# Mutating a nanobody against a DUF4376 domain-containing protein

Target, a DUF4376 domain-containing protein: MYAINGAGFRAISEASDLQAGEVLSLEFPEHLIGPPTTLEGMKLAAKARATQLRWECETGGVSIGDVQVGSTTEDQNRISSVLAAAGLGTVEQVDFKANSGWVTLTLAEIRGIAAAISAHVQACFTAERAHHEAIDAIGNIEELQAYDVAAGWPA

Starting nanobody, numbered sequentially rather than by an antibody scheme: EVQVVESGGGLVQPGGSLRLSCAASGFTFSSKNEIIAWYRQAPGNQHERVAIIFPDGSIEYPDSVKGRFTISRDNAKNTGYLQMNSLKSEDTAVYYCARIYLPEHGYGHLVYWGQGTQVTVSS

Here is the predicted structure of the unmutated complex.
């Protein structure tokens, strides 16, 4: 069975796996693939590729100076939890496992990392939106075939 | 870059057989999340799906080809196949392979189409 939203579809095992904004489909959602030779079908494929690239960019980590910091959904949630604890005065510094190794961070450094991750995530979504809008504006197959959906993503 | 190439089309007499291939190159995705489908389009008609194989190995055919067409895949060669037997004149069409990837993480899906291969069934 499948979960469908405005970005496309994903496979799910149970109806309880649906998230907010998703619609259940018991059958393969063939209408989301599009015909192979029409402009509309090729646009659907290009937009789905942009959405996948956004996910890879969003979760692929962010460089802050010489340190590579993870940006998975779990990493984002951990940073949010640490900031909440800091607001309560229960945390003064944190040990973090970065992709480049272990670091110990002050509250100021943690706030800086949280800001950098948030900016990176927003830049990824901004790039996805720009790709979707650009693809929608394309008027013919030749122009769409030349469109580089891999360009313009945050580093 | 990802490329999908169909091959194996041609001219065949009614009752004959052809085997189409759908080779993919230019990336490595987990085959656990790949769907392979074959479509065809005759002049003046809309696309018709003639076979689909899901990651779990389940397969579907429309009644028009059931019992005559067989879809398979060889993951080591990154290639899907469509064996077409007992061909009829109404099977004449351009045949397209779709490689559909459902990412293990994230949202959405990726679709890669081949250029098509002509199958003509004529005496």
């Amino acid at each position: 069975m499948y979960a469908i939203n405005g970005a496309g579809f994903r496979a799910i095992s149970e109806a309880s796996d649906l998230q907010a904004g998703e619609v259940l489909s018991l059958e393969f959602p063939e209408h989301l693939i599009g015909p192979p030779t029409t402009l509309e079908g090729m646009k659907l494929a290009a937009k789905a590729r942009a959405t996948q690239l956004r996910w890879e960019c969003e979760t692929g980590g962010v460089s802050i100076g010489d340190v590579q910091v993870g940006s998975t959904t779990e990493d984002q949630n951990r940073i949010s939890s640490v900031l909440a604890a800091a607001g309560l005065g229960t945390v003064e510094q944190v040990d973090f496992k970065a992709n480049s190794g272990w670091v110990t961070l002050t509250l100021a450094e943690i706030r800086g990392i949280a800001a950098a991750i948030s900016a990176h995530v927003q830049a990824c979504f901004t790039a996805e939106r720009a790709h979707h809008e650009a693809i929608d504006a394309i008027g013919n197959i030749e122009e769409l075939q030349a469109y580089d959906v891999a360009a313009g993503w945050p580093a | 870059e990802v490329q999908v190439v169909e091959s194996g089309g041609g001219l065949v007499q009614p009752g004959g057989s052809l085997r189409l291939s759908c080779a993919a190159s230019g990336f490595t995705f987990s085959s656990k999340n790949e769907i392979i489908a074959w479509y065809r389009q005759a002049p003046g008609n809309q696309h018709e799906r003639v076979a689909i194989i899901f990651p779990d190995g389940s397969i579907e055919y429309p009644d028009s080809v059931k019992g005559r067409f067989t879809i398979s895949r060889d993951n080591a060669k990154n290639t899907g196949y469509l064996q077409m037997n007992s061909l009829k004149s109404e099977d004449t069409a351009v045949y397209y392979c779709a490689r559909i990837y459902l990412p293990e993480h994230g949202y959405g899906h990726l679709v890669y189409w081949g250029q098509g291969t002509q199958v003509t069934v004529s005496s």

All structures and outcomes below are a structural model's predictions, plausible but never checked by measurement.

## Trial 1: I100L and G108L

Introduced into the binder's CDR3, I100L and G108L gave a lower predicted affinity. Neither the starting nanobody nor this variant could be placed reliably on the target, so no contacts explained the drop. The starting sequence remained the working design.

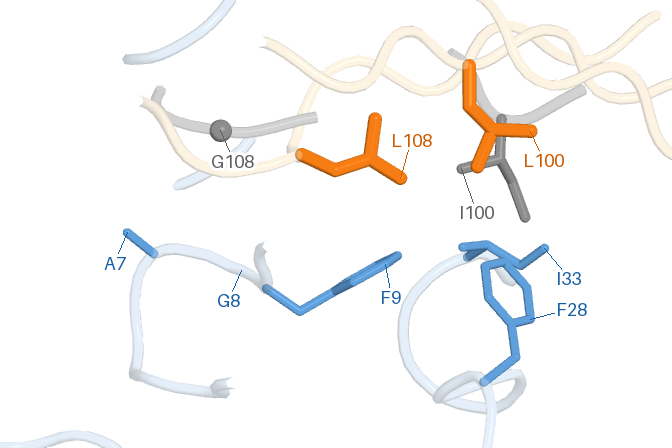
G108L and I100L are shown with target A7, G8, F9, F28 and I33, with old side chains in gray, new ones in orange and target residues in blue. These views use one predicted model apiece and draw its polar contacts as dashes; only those that persist from model to model count as bonds in the text.

## Trial 2: I35V, F54M and P103N

The binder was altered by I35V in CDR1, F54M in CDR2 and P103N in CDR3, and its predicted grip on the target loosened. The binding mode was still uncertain, and the loss could not be traced to any one mutation. All three were set aside.

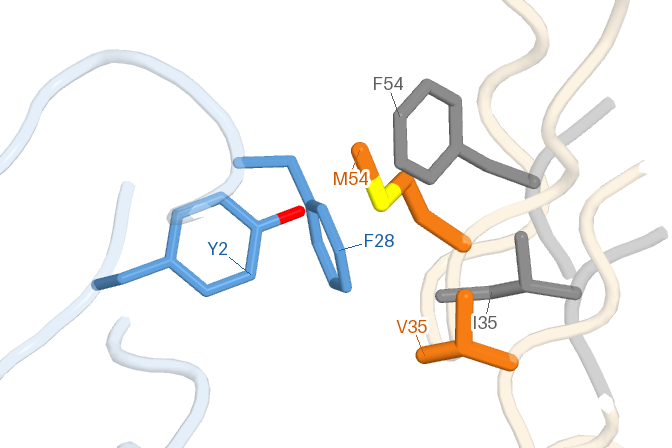
F54M and I35V are shown with target Y2 and F28.

## Trial 3: Y107P

Put simply, Y107P in CDR3 was predicted to make the binder stick more tightly. The nanobody now settled into a defined position, with P107 resting against T51, Q52 and W55 on a target helix. Proline restricts the backbone, so it may have held the loop in a shape that suited this surface, although removing the bulky tyrosine could also have helped. Y107P entered the working design.

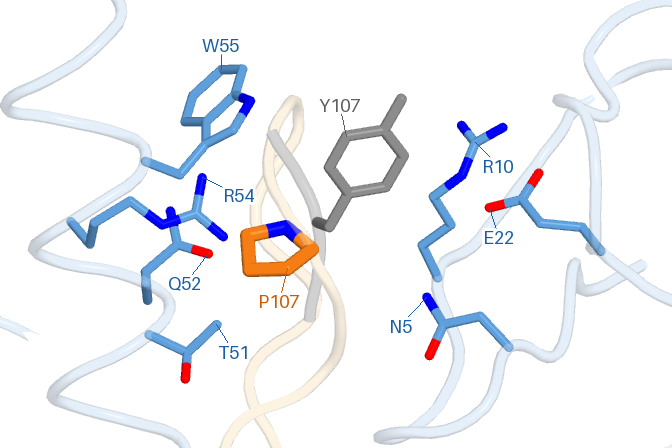
Y107P is shown with target N5, R10, E22, T51, Q52, R54 and W55.

## Trial 4: V111I

The model suggested that V111I in CDR3 left affinity about where it was. Valine had touched target I33, and the larger isoleucine reached target A45 as well. Elsewhere, binder H109 lost its packing and hydrogen bond with target L32, and binder W113 lost a hydrogen bond to the backbone of target I33. The gain and losses may have cancelled out, and V111 stayed.

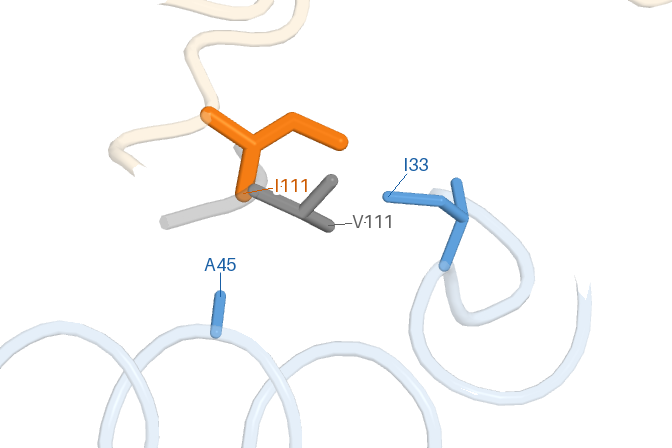
V111I is shown with target I33 and A45.

## Trial 5: H109F

Introduced into CDR3, H109F compromised the predicted affinity. H109 had lain against target G8, F9 and L32, paired its backbone with that of F9, and made further hydrogen bonds to the backbones of F9 and L32. With phenylalanine, the model no longer found a dependable binding mode. The new ring has no nitrogens for hydrogen bonding, which suggested that aromatic bulk alone was not enough here. H109 was retained.

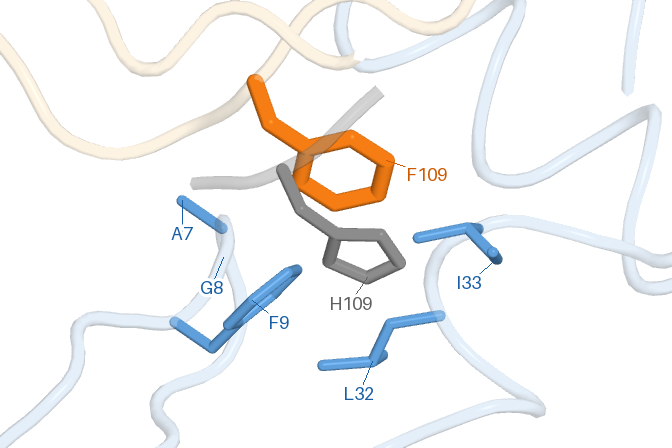
H109F is shown with target A7, G8, F9, L32 and I33.

## Trial 6: H105V

CDR3 was altered by H105V, and the binder's modelled grip weakened. The backbone of H105 had formed a hydrogen bond with target Q52, whereas the variant's placement was uncertain. Valine has the same backbone groups, so that contact alone did not explain the result, though a branched side chain might have shifted the loop. The working design kept H105.

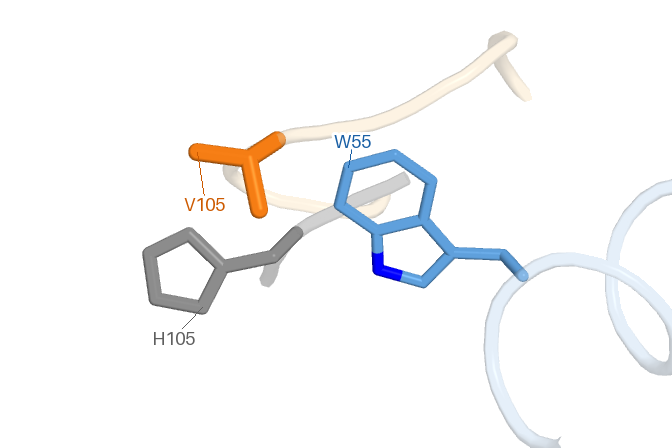
H105V is shown with target W55.

## Trial 7: H109I

In short, H109I was predicted to make the binder stick far less tightly. The histidine's contacts with target G8, F9 and L32 gave way to a complex with no well-defined arrangement. Like phenylalanine, isoleucine is hydrophobic and forms no side-chain hydrogen bonds, which strengthened the inference that this position needed a polar group facing the target backbone. The mutation was discarded.

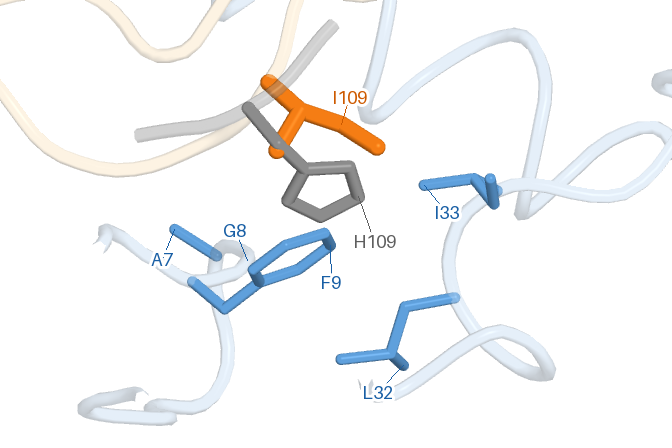
H109I is shown with target A7, G8, F9, L32 and I33.

## Trial 8: G106L

The model suggested that G106L in CDR3 left affinity higher than before. Glycine had only grazed target Q52 and W55, while leucine packed against target T51. Its binder neighbour P107 gave up target T51 and W55 and met target A7 instead. Leucine probably supplied a nonpolar surface for the helix that glycine, with no side chain, could not. G106L was carried forward alongside Y107P.

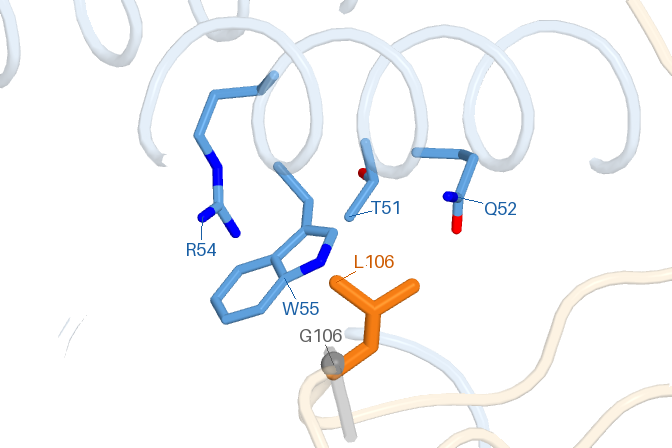
G106L is shown with target T51, Q52, R54 and W55.

## Trial 9: L102V, G108V and Y112D

Introduced together into CDR3, L102V, G108V and Y112D improved the predicted affinity. L102 had touched only target F9, but the smaller valine nestled among Y2, F9, R10 and A11 on the target's strands. G108 had brushed target A7 and F9, whereas V108 formed a backbone hydrogen bond with F9 and leaned on target A48 and T51. D112 replaced the tyrosine's packing against target R49 with a salt bridge to that positively charged side chain.

Nearby, binder I100 reached target F28, binder P103 paired its backbone with target A11, and binder L106 gained target W55. Binder P107 and H109 lost touch with target A7 and G8, respectively. Closer fit and complementary charge were both plausible causes, but no single mutation could be credited. All three joined the working design.

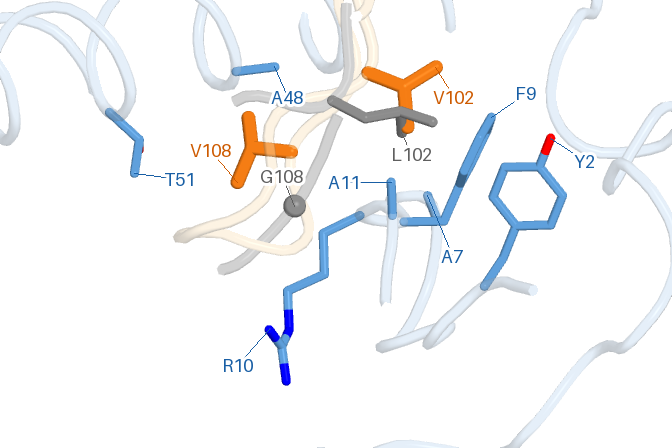
L102V and G108V are shown with target Y2, A7, F9, R10, A11, A48 and T51.

## Trial 10: F54M and V108N

The binder was altered by F54M in CDR2 and V108N in CDR3, and its computed grip tightened. The flexible methionine lay against target F28, as phenylalanine had. N108 stayed on target A48 but lacked the valine's contact with target T51 and its backbone bond to target F9. These contacts did not account for the gain, and neither mutation was tested alone. Both were carried forward.

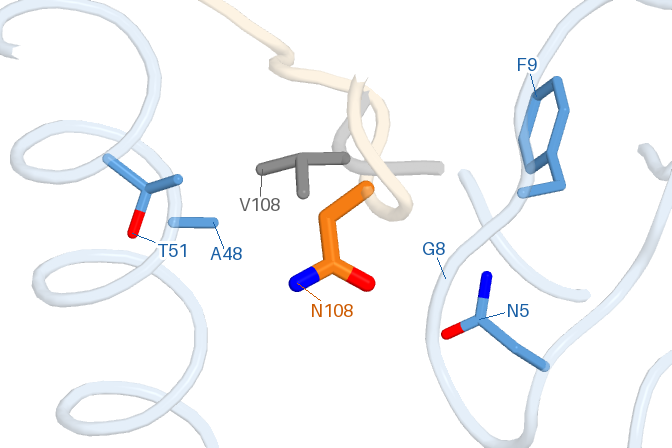
V108N is shown with target N5, G8, F9, A48 and T51.

## Trial 11: L110M

Put simply, L110M in CDR3 was expected to make the binder stick much less tightly. Leucine had sat against A48, R49 and Q52 of the target helix, where methionine found no lasting contact. Binder Y101 also lost target Q52 and binder L106 lost target T51, while framework H47 picked up target G34 and P36. The compact, branched leucine seemed to seat the loop on the helix in a way the linear methionine did not. L110 stayed.

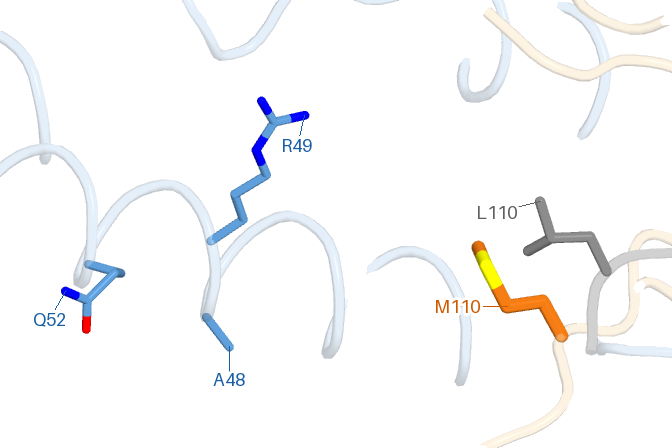
L110M is shown with target A48, R49 and Q52.

## Trial 12: R99L, L110F and V111I

The model suggested that R99L, L110F and V111I, all in CDR3, left affinity far lower than before. Binder R99 had been close to the like-charged target R49, L110 had rested on the target helix, and V111 had touched target I33 while its backbone bonded to target R49. The variant could not be positioned with confidence, so any relief of charge repulsion was evidently outweighed. V111I had been roughly neutral in an earlier design, making the bulky F110 a suspect, but R99L could not be cleared. None was kept.

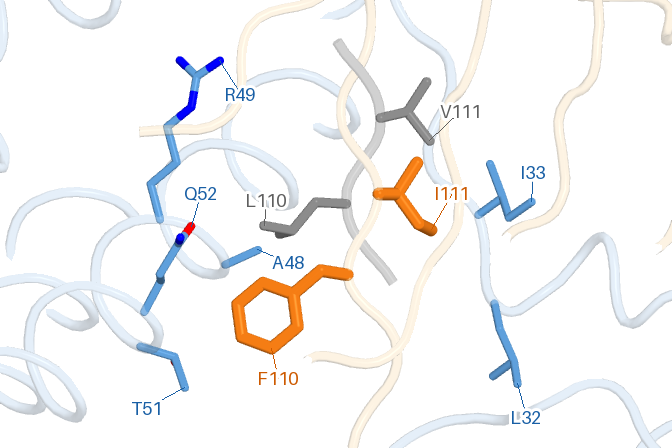
L110F and V111I are shown with target L32, I33, A48, R49, T51 and Q52.

## Trial 13: H105I, H109M and L110W

Introduced into CDR3, H105I, H109M and L110W severely compromised the predicted affinity. H105 had packed against target W55, but isoleucine only skimmed target R10. M109 still touched target F9 and L32 without the histidine's hydrogen bonds, and W110 made no consistent contact. Binder L106 lost target T51 and Q52, while framework H47 and Y96 met target P36. The loop appeared to have pulled away from the helix, though the mutations' effects could not be separated. The working design was unchanged.

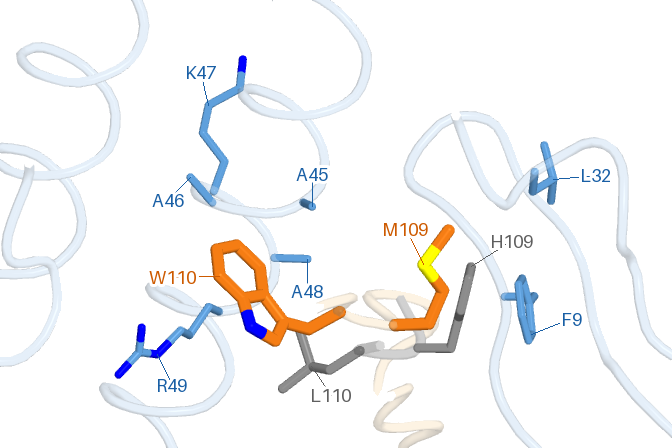
H109M and L110W are shown with target F9, L32 and A45 through R49.

## Trial 14: V102L, P107Y and D112Y

The binder was altered by V102L, P107Y and D112Y, each restoring a starting residue, and its predicted grip loosened greatly. L102 kept only target F9 among the valine's strand contacts, and Y112 exchanged the salt bridge with target R49 for a glancing touch. Y107 lay against target N5, R10 and E22 and hydrogen bonded to E22, but the proline's backbone bonds to target N5 and F9 were gone. Binder M54 also moved from target F28 to Y2. The new contacts apparently could not replace the old, and the reversions were dropped.

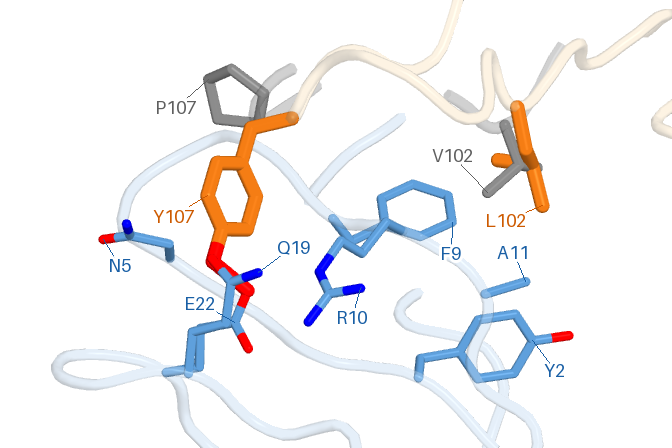
P107Y and V102L are shown with target Y2, N5, F9, R10, A11, Q19 and E22.

## Trial 15: V102T, L106V and P107N

In plain terms, V102T, L106V and P107N were predicted to make the binder stick far less tightly. Threonine, valine's polar look-alike, held target F9 and R10 but lost Y2 and A11. V106 kept target T51 and Q52 while trading W55 for A48, and N107 had no stable contact in place of the proline's backbone bonds. Target E30 also lost its hydrogen bond with binder Y39 and came near the like-charged binder E60. Added polarity and a more flexible loop may both have contributed. None of the three was adopted.

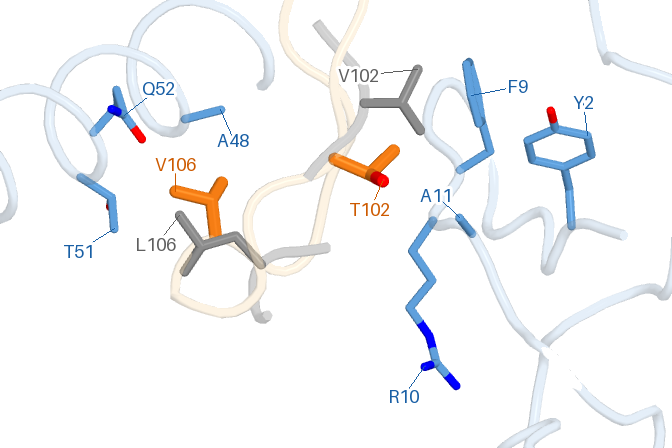
L106V and V102T are shown with target Y2, F9, R10, A11, A48, T51 and Q52.

## Trial 16: L106I

The model suggested that L106I left affinity essentially unchanged. Isoleucine covered target T51, Q52 and W55 just as leucine had, so this patch seemed to accept either branching pattern in a nonpolar side chain of that size. The working design kept L106.

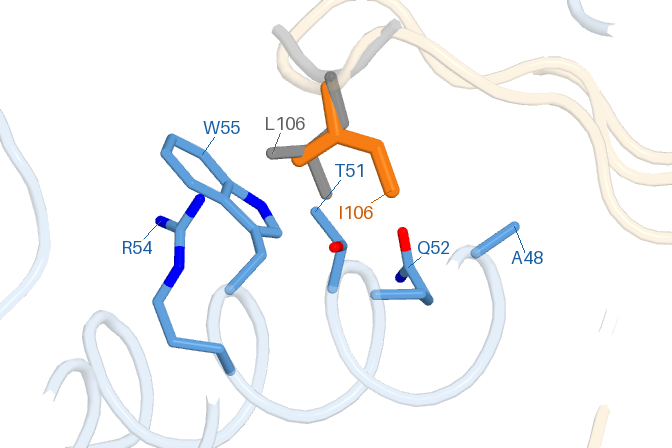
L106I is shown with target A48, T51, Q52, R54 and W55.

## The resulting design: F54M, L102V, G106L, Y107P, G108N and Y112D

The best design overall emerged from trial 10. It had a confidently modelled interface and was predicted to bind far better than the starting nanobody.

Final sequence: EVQVVESGGGLVQPGGSLRLSCAASGFTFSSKNEIIAWYRQAPGNQHERVAIIMPDGSIEYPDSVKGRFTISRDNAKNTGYLQMNSLKSEDTAVYYCARIYVPEHLPNHLVDWGQGTQVTVSS

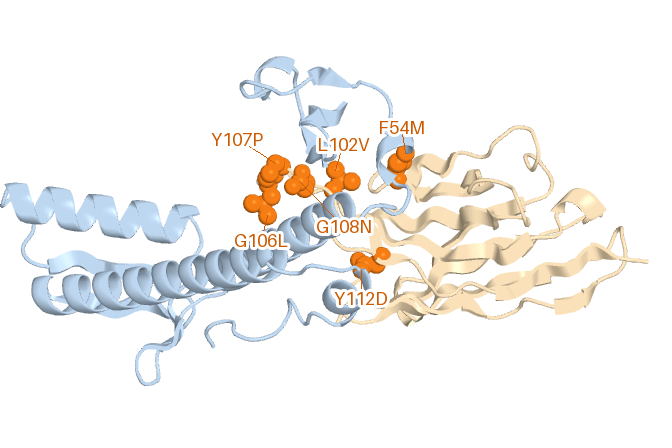
The whole final complex is shown with the target in pale blue, the binder in pale orange and the side chains that differ from the start as orange spheres.

## What this target wants from a binder

The predictions favored a CDR3 that engaged both the target's strands and the helix bearing A48 to W55. On the strand side, this meant a small nonpolar valine at binder position 102, proline at 107, and backbone hydrogen bonds from binder P103, P107 and H109. Histidine was preferred at 109, probably because it could both pack and hydrogen bond to the target backbone.

On the helix side, the model favored leucine at binder position 110, leucine or isoleucine at 106, and histidine at 105. An acidic D112 opposite target R49 and an asparagine at 108 also belonged to the best design, though they, like V102 and M54, were only introduced in combinations. Around this core, hydrophobic binder residues I35, I52, M54 and I100 gathered on target F28, binder V111 and W113 covered target I33, and the binder's framework Y39 and R49 gave target E30 polar partners.

The predictions argued against hydrophobic replacements for binder H109, valine at 105 and methionine at 110. Combinations that put an aromatic residue at 110, or replaced both V102 and P107, also fared much worse. Extra bulk or new contacts were no guarantee of a predicted gain when the loop's backbone bonds or its seat on the helix were lost.